# Side-chain replacements in a nanobody against an Imperialibacter putative lipoprotein

The target, a putative lipoprotein from Imperialibacter: MKNVFWSLGGLFFISLFGCSNKEEIPVGVVEPQRMISILTDIHQLETEVASLKLTYDSSTALYKQQQQLLFDKHNVSDSVYTHSFEYYLEHVEMLDKIYAAVVDSLSVRRNMGPRKEPEESGESL

The starting nanobody: QVQLVESGGGVVQPGRSLRLSCAASGFTSSIGAMGWYRQAPGKQRELVASIFIVSDITNYADSVKGRFTISRDNSKNTMYLQMNSLKPEDTAVYYCAKSFFLFLGDGGAYWGQGTQVTVSS

Computed backbone of the complex, before any changes:
């Protein structure tokens, strides 16, 4: 039993293992990269529904129906999504980074303009 | 720390005007909507007006259309509600909210403390 192994292993492993830059995400919370993808689609859907110029109640009903299809596409439940978003609301620095990426994704689509295809994400820009 | 601070409430006579302000800080996201909600005594909170941050599309409750105007100043991260032709039924606590969503306002929002608006002769 050597004191050198004990002191070197304990100190340096902890320091080197400190490269866990990503914040620990609780079990049941959607990871930031998946949240970015989900939220980009959500905000695109909201823009599309708003463009229909329905009443607020009709827009809300249509949005809720379409949001469920969006959750199915991303393989996420409403409750897991809602819990995850509430988590990020309490961690505003992470939420700001997520939304910076969402805004960039939406701004690229707006500036480039979708082609006349039914699905805006189907073209290779 | 996220903060929304309302100002500009007060007591006014019917037919007069008020301008509410909401200063937001503690976040940098510019997506979703900002809005004004109000709650009269014994009633549920209701949406008064909202503005979509990216597109500037506005929405109004039927009871305030033509009288109230929502606007914002991006450079100051501030939202306004111009309230003209005030009526006694406009009496309420007015709340500013920043929502990340257009249609699901209860979830995913930050709220201010509220400002009292009283319309009485």
């Amino acid at each position: 039993m050597k004191n050198v192994f004990w002191s070197l292993g304990g100190l340096f492993f902890i320091s080197l293992f400190g490269c866990s830059n990503k914040e620990e995400i609780p079990v049941g919370v959607v990871e930031p990269q998946r949240m970015i993808s989900i939220l980009t689609d959500i905000h695109q859907l909201e823009t599309e529904v708003a463009s229909l110029k329905l009443t607020y109640d009709s827009s809300t009903a249509l949005y809720k129906q379409q949001q469920q299809l969006l959750f199915d596409k991303h393989n996420v439940s409403d409750s897991v999504y809602t819990h995850s978003f509430e988590y990020y609301l309490e961690h505003v620095e992470m939420l700001d980074k997520i939304y910076a990426a969402v805004v960039d994704s939406l701004s690229v689509r707006r500036n480039m303009g979708p082609r006349k295809e039914p699905e805006e994400s189907g073209e290779s820009l | 720390q996220v903060q929304l601070v309302e100002s500009g409430g007060g007591v006014v006579q019917p037919g007069r005007s008020l301008r509410l302000s909401c200063a937001a800080s503690g976040f940098t996201s510019s997506i979703g909507a900002m809005g004004w909600y109000r709650q009269a005594p014994g009633k549920q909170r209701e949406l008064v007006a909202s503005i979509f941050i990216v597109s500037d599309i506005t929405n109004y409750a039927d009871s305030v259309k033509g009288r109230f105007t929502i606007s914002r100043d991006n450079s100051k991260n501030t939202m306004y509600l111009q309230m003209n032709s005030l009526k006694p039924e406009d009496t309420a606590v007015y709340y500013c909210a920043k929502s990340f969503f257009l249609f699901l306002g209860d979830g995913g929002a930050y709220w201010g403390q509220g400002t009292q608006v009283t319309v009485s002769s």

Numbering is sequential along each chain and follows no antibody scheme. Every structure and binding effect described here is a computational prediction, not a measurement.

The site is helical. From the nanobody's CDR3 loop, F100 rests on target F85, L89, L95 and Y99; F101 on target L39, I42, H43, E46 and F85; and F103 on a patch that includes target V49, Y56 and Y63. The backbones of binder L102 and F103 hydrogen-bond to target E46.

Each mutant carries one replacement in the nanobody and is compared with its parent, the best design so far.

## L104S

L104 in CDR3 has no stable contact with the target. The L104S mutant's affinity is estimated to be close to the parent's. The nanobody shifts and its A109 meets target L89, while the serine stays unengaged, suggesting that leucine's bulk contributes little here. The parent stays.

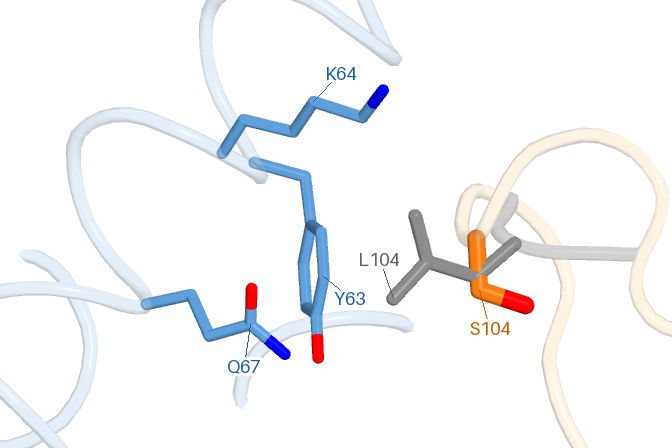
L104S near target Y63, K64 and Q67, with the old side chain gray, the new one orange and target residues blue. In every panel, a dashed line is a polar contact in that particular model; only those that persist from model to model count as bonds in the text.

## Y110I

Y110 in CDR3 lies against target L89 and hydrogen-bonds to its backbone. Incorporating Y110I is predicted to reduce affinity. Isoleucine, shorter and without a hydroxyl, keeps neither interaction, which probably explains the loss. The nanobody also shifts, its F103 losing the bond to target E46. Tyrosine is retained.

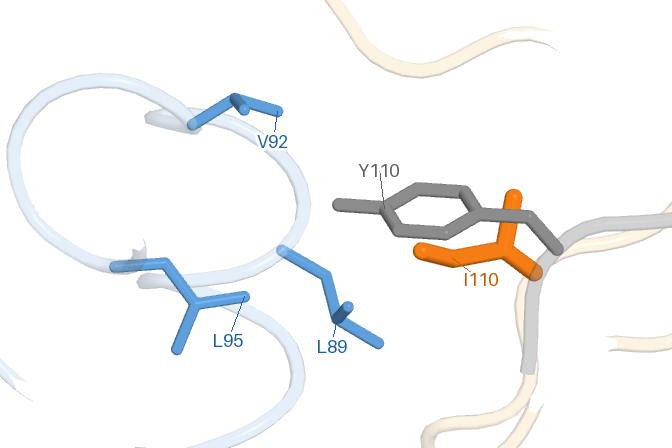
Y110I with target L89, V92 and L95.

## G108L

G108 in CDR3 only grazes target F85 and L89. The computed consequence of G108L is strengthened binding. Leucine settles against target F85, plausibly burying nonpolar surface that glycine leaves uncovered. This mutant becomes the parent.

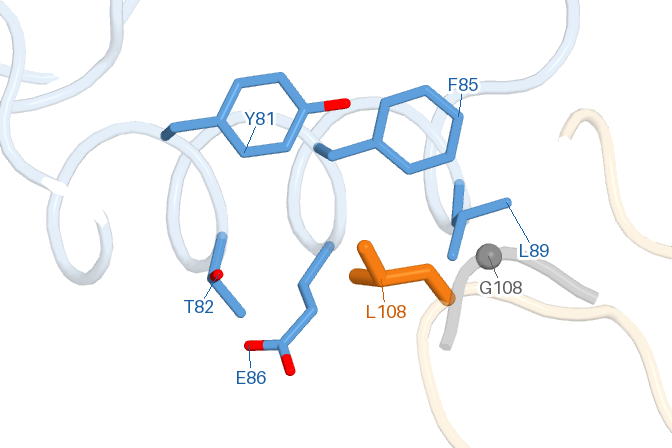
G108L with target F85, E86 and L89.

## F100N

F100 in CDR3 sits among target F85, L89, L95 and Y99. Taken alone, the F100N mutant is expected to bind far less tightly than the parent. No reliable binding geometry emerges; presumably a small polar amide cannot stand in for a ring in this hydrophobic patch. Phenylalanine stays.

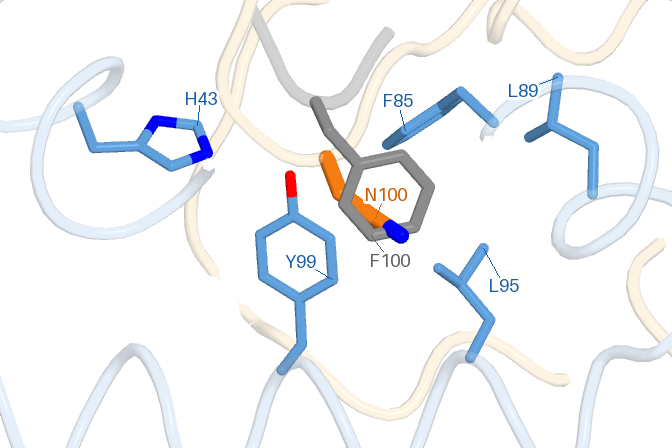
F100N laid onto the parent's pose, with target H43, F85, L89, L95 and Y99.

## T28Y

In the current parent, T28 in CDR1 hydrogen-bonds to target D96. The T28Y mutant's affinity is estimated to be lower. Tyrosine merely brushes the aspartate, probably because its hydroxyl reaches too far out to reproduce the bond. Threonine is kept.

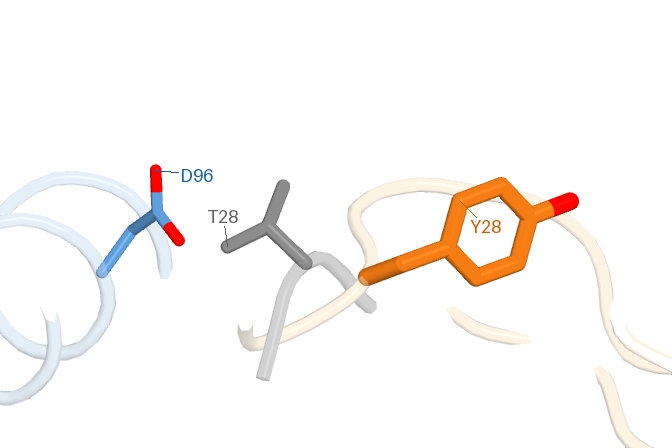
T28Y beside target D96.

## L104M

Binder L104 now makes a backbone hydrogen bond to target Y56. Incorporating L104M is predicted to boost affinity. The more flexible methionine keeps the same bond and adds no contact, so the contacts do not explain the gain. L104M is carried forward with G108L.

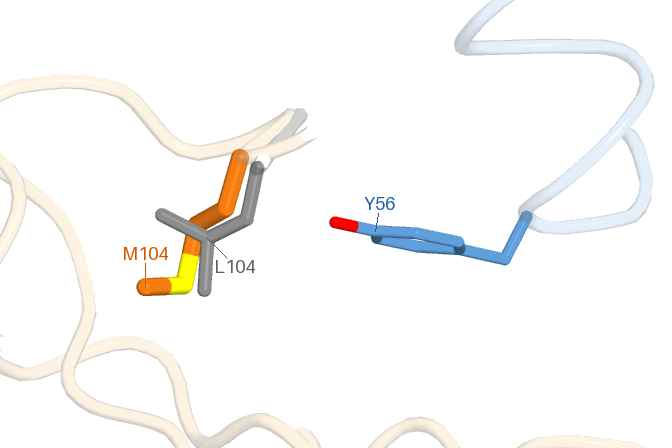
L104M beside target Y56.

## S29V

S29 in CDR1 lightly touches target Y99. The modelled consequence of S29V is roughly preserved binding. Valine sits more fully against that tyrosine, but the added contact is apparently worth little. The parent is unchanged.

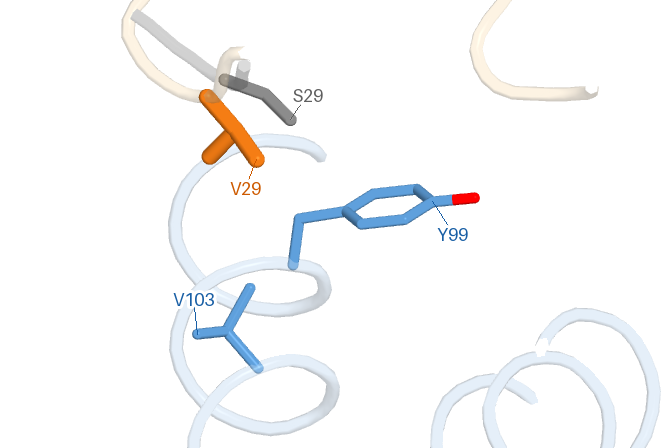
S29V with target Y99 and V103.

## Y110F

Y110F removes only the hydroxyl from the tyrosine that covers target L89 and bonds to its backbone. This mutant is expected to bind much less tightly than the parent. The bond disappears, the ring scarcely reaches target L89, and binder V2 leaves target V92. The hydroxyl seems to anchor this edge of the interface, and Y110 stays.

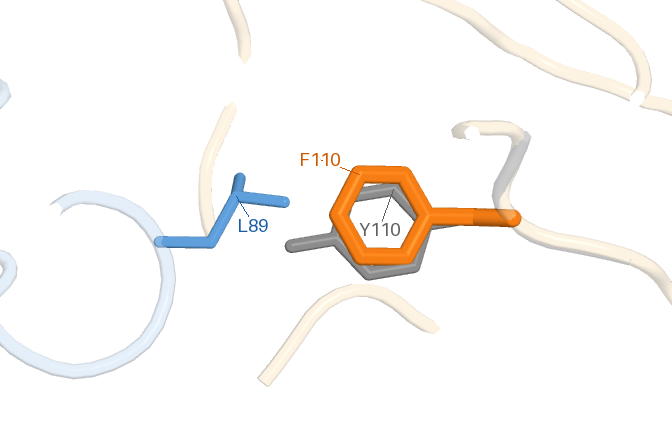
Y110F beside target L89, with the parent laid onto the mutant's pose.

## I31N

I31 in CDR1 leans on target H43 and Y99. The I31N mutant's affinity is estimated to be far below the parent's. Asparagine keeps target Y99 but loses H43, and binder M104 trades its bond to target Y56 for contacts with target Y63 and K64. The histidine and tyrosine rings beside position 31 likely prefer a nonpolar partner. Isoleucine is retained.

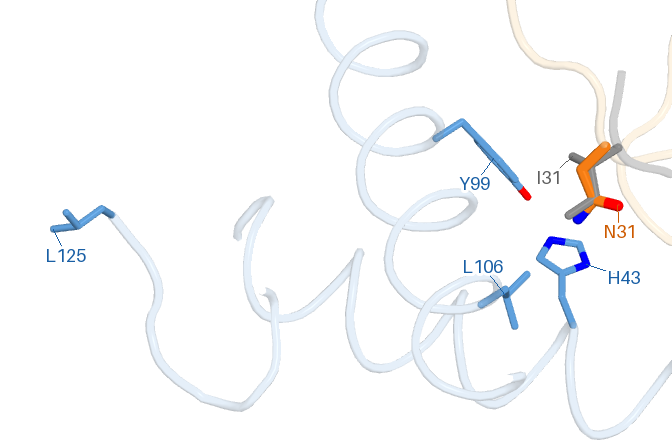
I31N with target H43, Y99, L106 and L125.

## Y110E

Y110E puts a carboxylate in place of the phenol that bonds to target L89. Incorporating it is predicted to reduce affinity sharply. Glutamate hardly meets that leucine, and binder V2 again parts from target V92. The replacement is dropped. None of the three alternative side chains can donate a hydrogen bond to a backbone carbonyl, a likely shared defect.

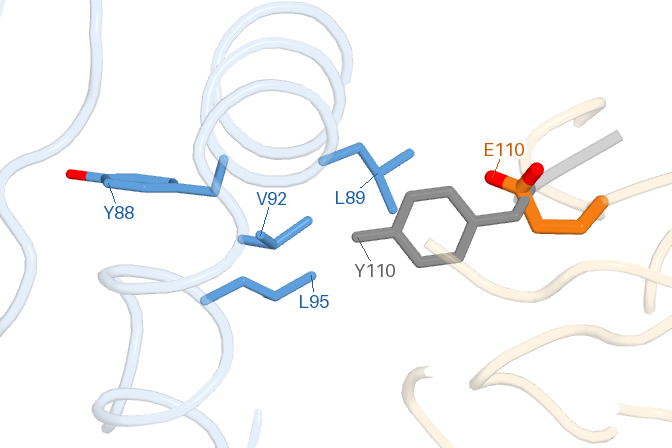
Y110E with target Y88, L89, V92 and L95.

## S50R

S50 in CDR2 skims target Y56. The computed consequence of S50R is essentially preserved binding. Arginine finds no lasting partner. Binder L47, N59 and M104 lose their hold on target Y56, but new contacts with target Y63, D96 and V103 may compensate. The parent stands.

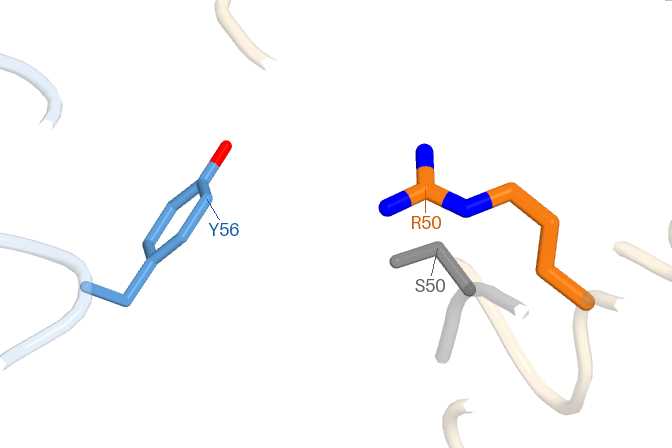
S50R near target Y56.

## L102Y

L102 in CDR3 touches target E46 and L125, and its backbone bonds to target E46 and Y56. On prediction, the L102Y mutant may well bind less tightly than the parent. Both bonds survive, but the side chain leaves its former partners for target Y56, which loses contact with binder L47 and M104. The larger ring may crowd these neighbours. Leucine stays.

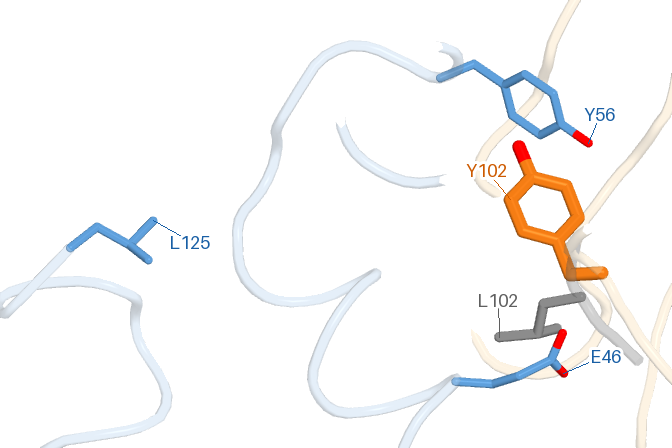
L102Y with target E46, Y56 and L125.

## F52G

F52 in CDR2 makes marginal contact with target Y56. The F52G mutant's affinity is estimated to be near the parent's. Glycine has no steady contact, and a few contacts elsewhere rearrange. The ring appears dispensable, although the parent is kept.

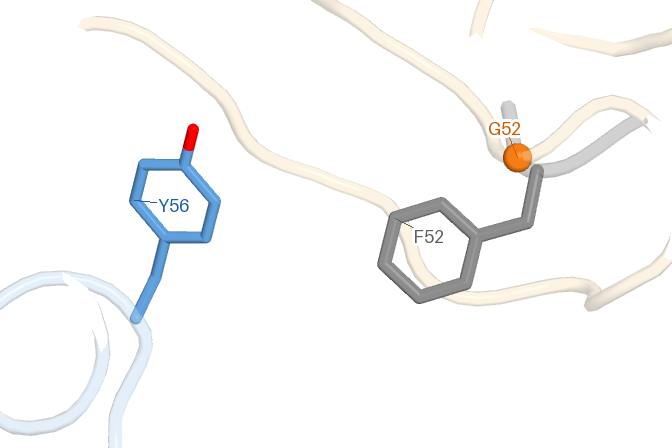
F52G near target Y56.

## I57D

I57 in CDR2 has no persistent partner on the target. Incorporating I57D is predicted to raise affinity. Aspartate has no partner either, so the contacts leave the benefit of this negative charge unexplained. The mutant becomes the parent.

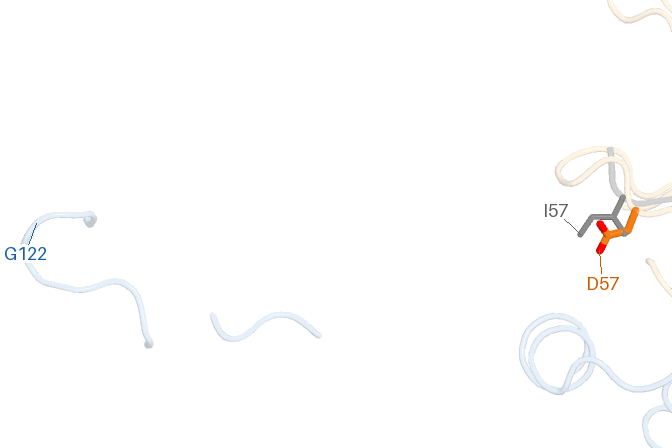
I57D with target G122.

## F100Y

F100Y adds a hydroxyl to the ring lodged against target F85, L89, L95 and Y99. The modelled consequence is about equal binding. Tyrosine keeps the same partners; set beside F100N, this suggests that the large ring is what matters. The parent keeps phenylalanine.

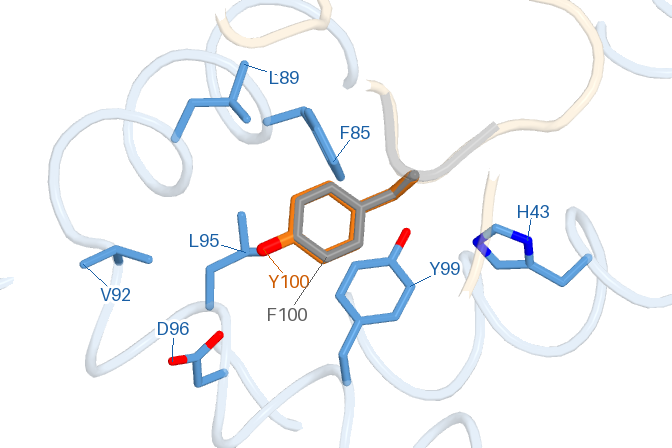
F100Y with target F85, L89, L95, Y99 and their neighbours.

## The final design and the target's preferences

The best design combines I57D, L104M and G108L and is predicted to bind far better than the starting nanobody, with a confidently modelled interface.

Its sequence: QVQLVESGGGVVQPGRSLRLSCAASGFTSSIGAMGWYRQAPGKQRELVASIFIVSDDTNYADSVKGRFTISRDNSKNTMYLQMNSLKPEDTAVYYCAKSFFLFMGDGLAYWGQGTQVTVSS

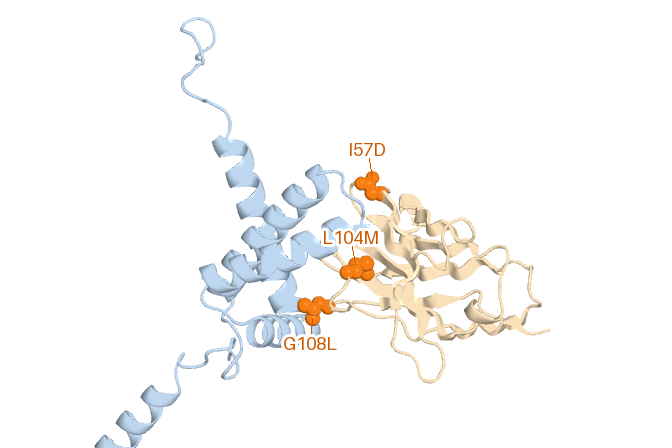
The final complex, target pale blue and nanobody pale orange, with side chains that differ from the start as orange spheres.

The predictions favor an aromatic CDR3 laid across the target's helices, with backbone hydrogen bonds to target E46 and Y56. Binder position 100 accepts phenylalanine or tyrosine; F101 and F103 make broad contacts but are untested. Around this core, the models prefer tyrosine at 110 for the backbone of target L89, nonpolar isoleucine at 31, threonine at 28 for target D96, and leucine at 108 against target F85. They also favor methionine at 104 and aspartate at 57, for unclear reasons, while positions 29, 50 and 52 tolerate the replacements tried.

The predictions weigh most heavily against a small polar side chain such as asparagine at binder position 31 or 100 and against losing the hydroxyl of Y110, and more moderately against bulky tyrosine at 28 or 102.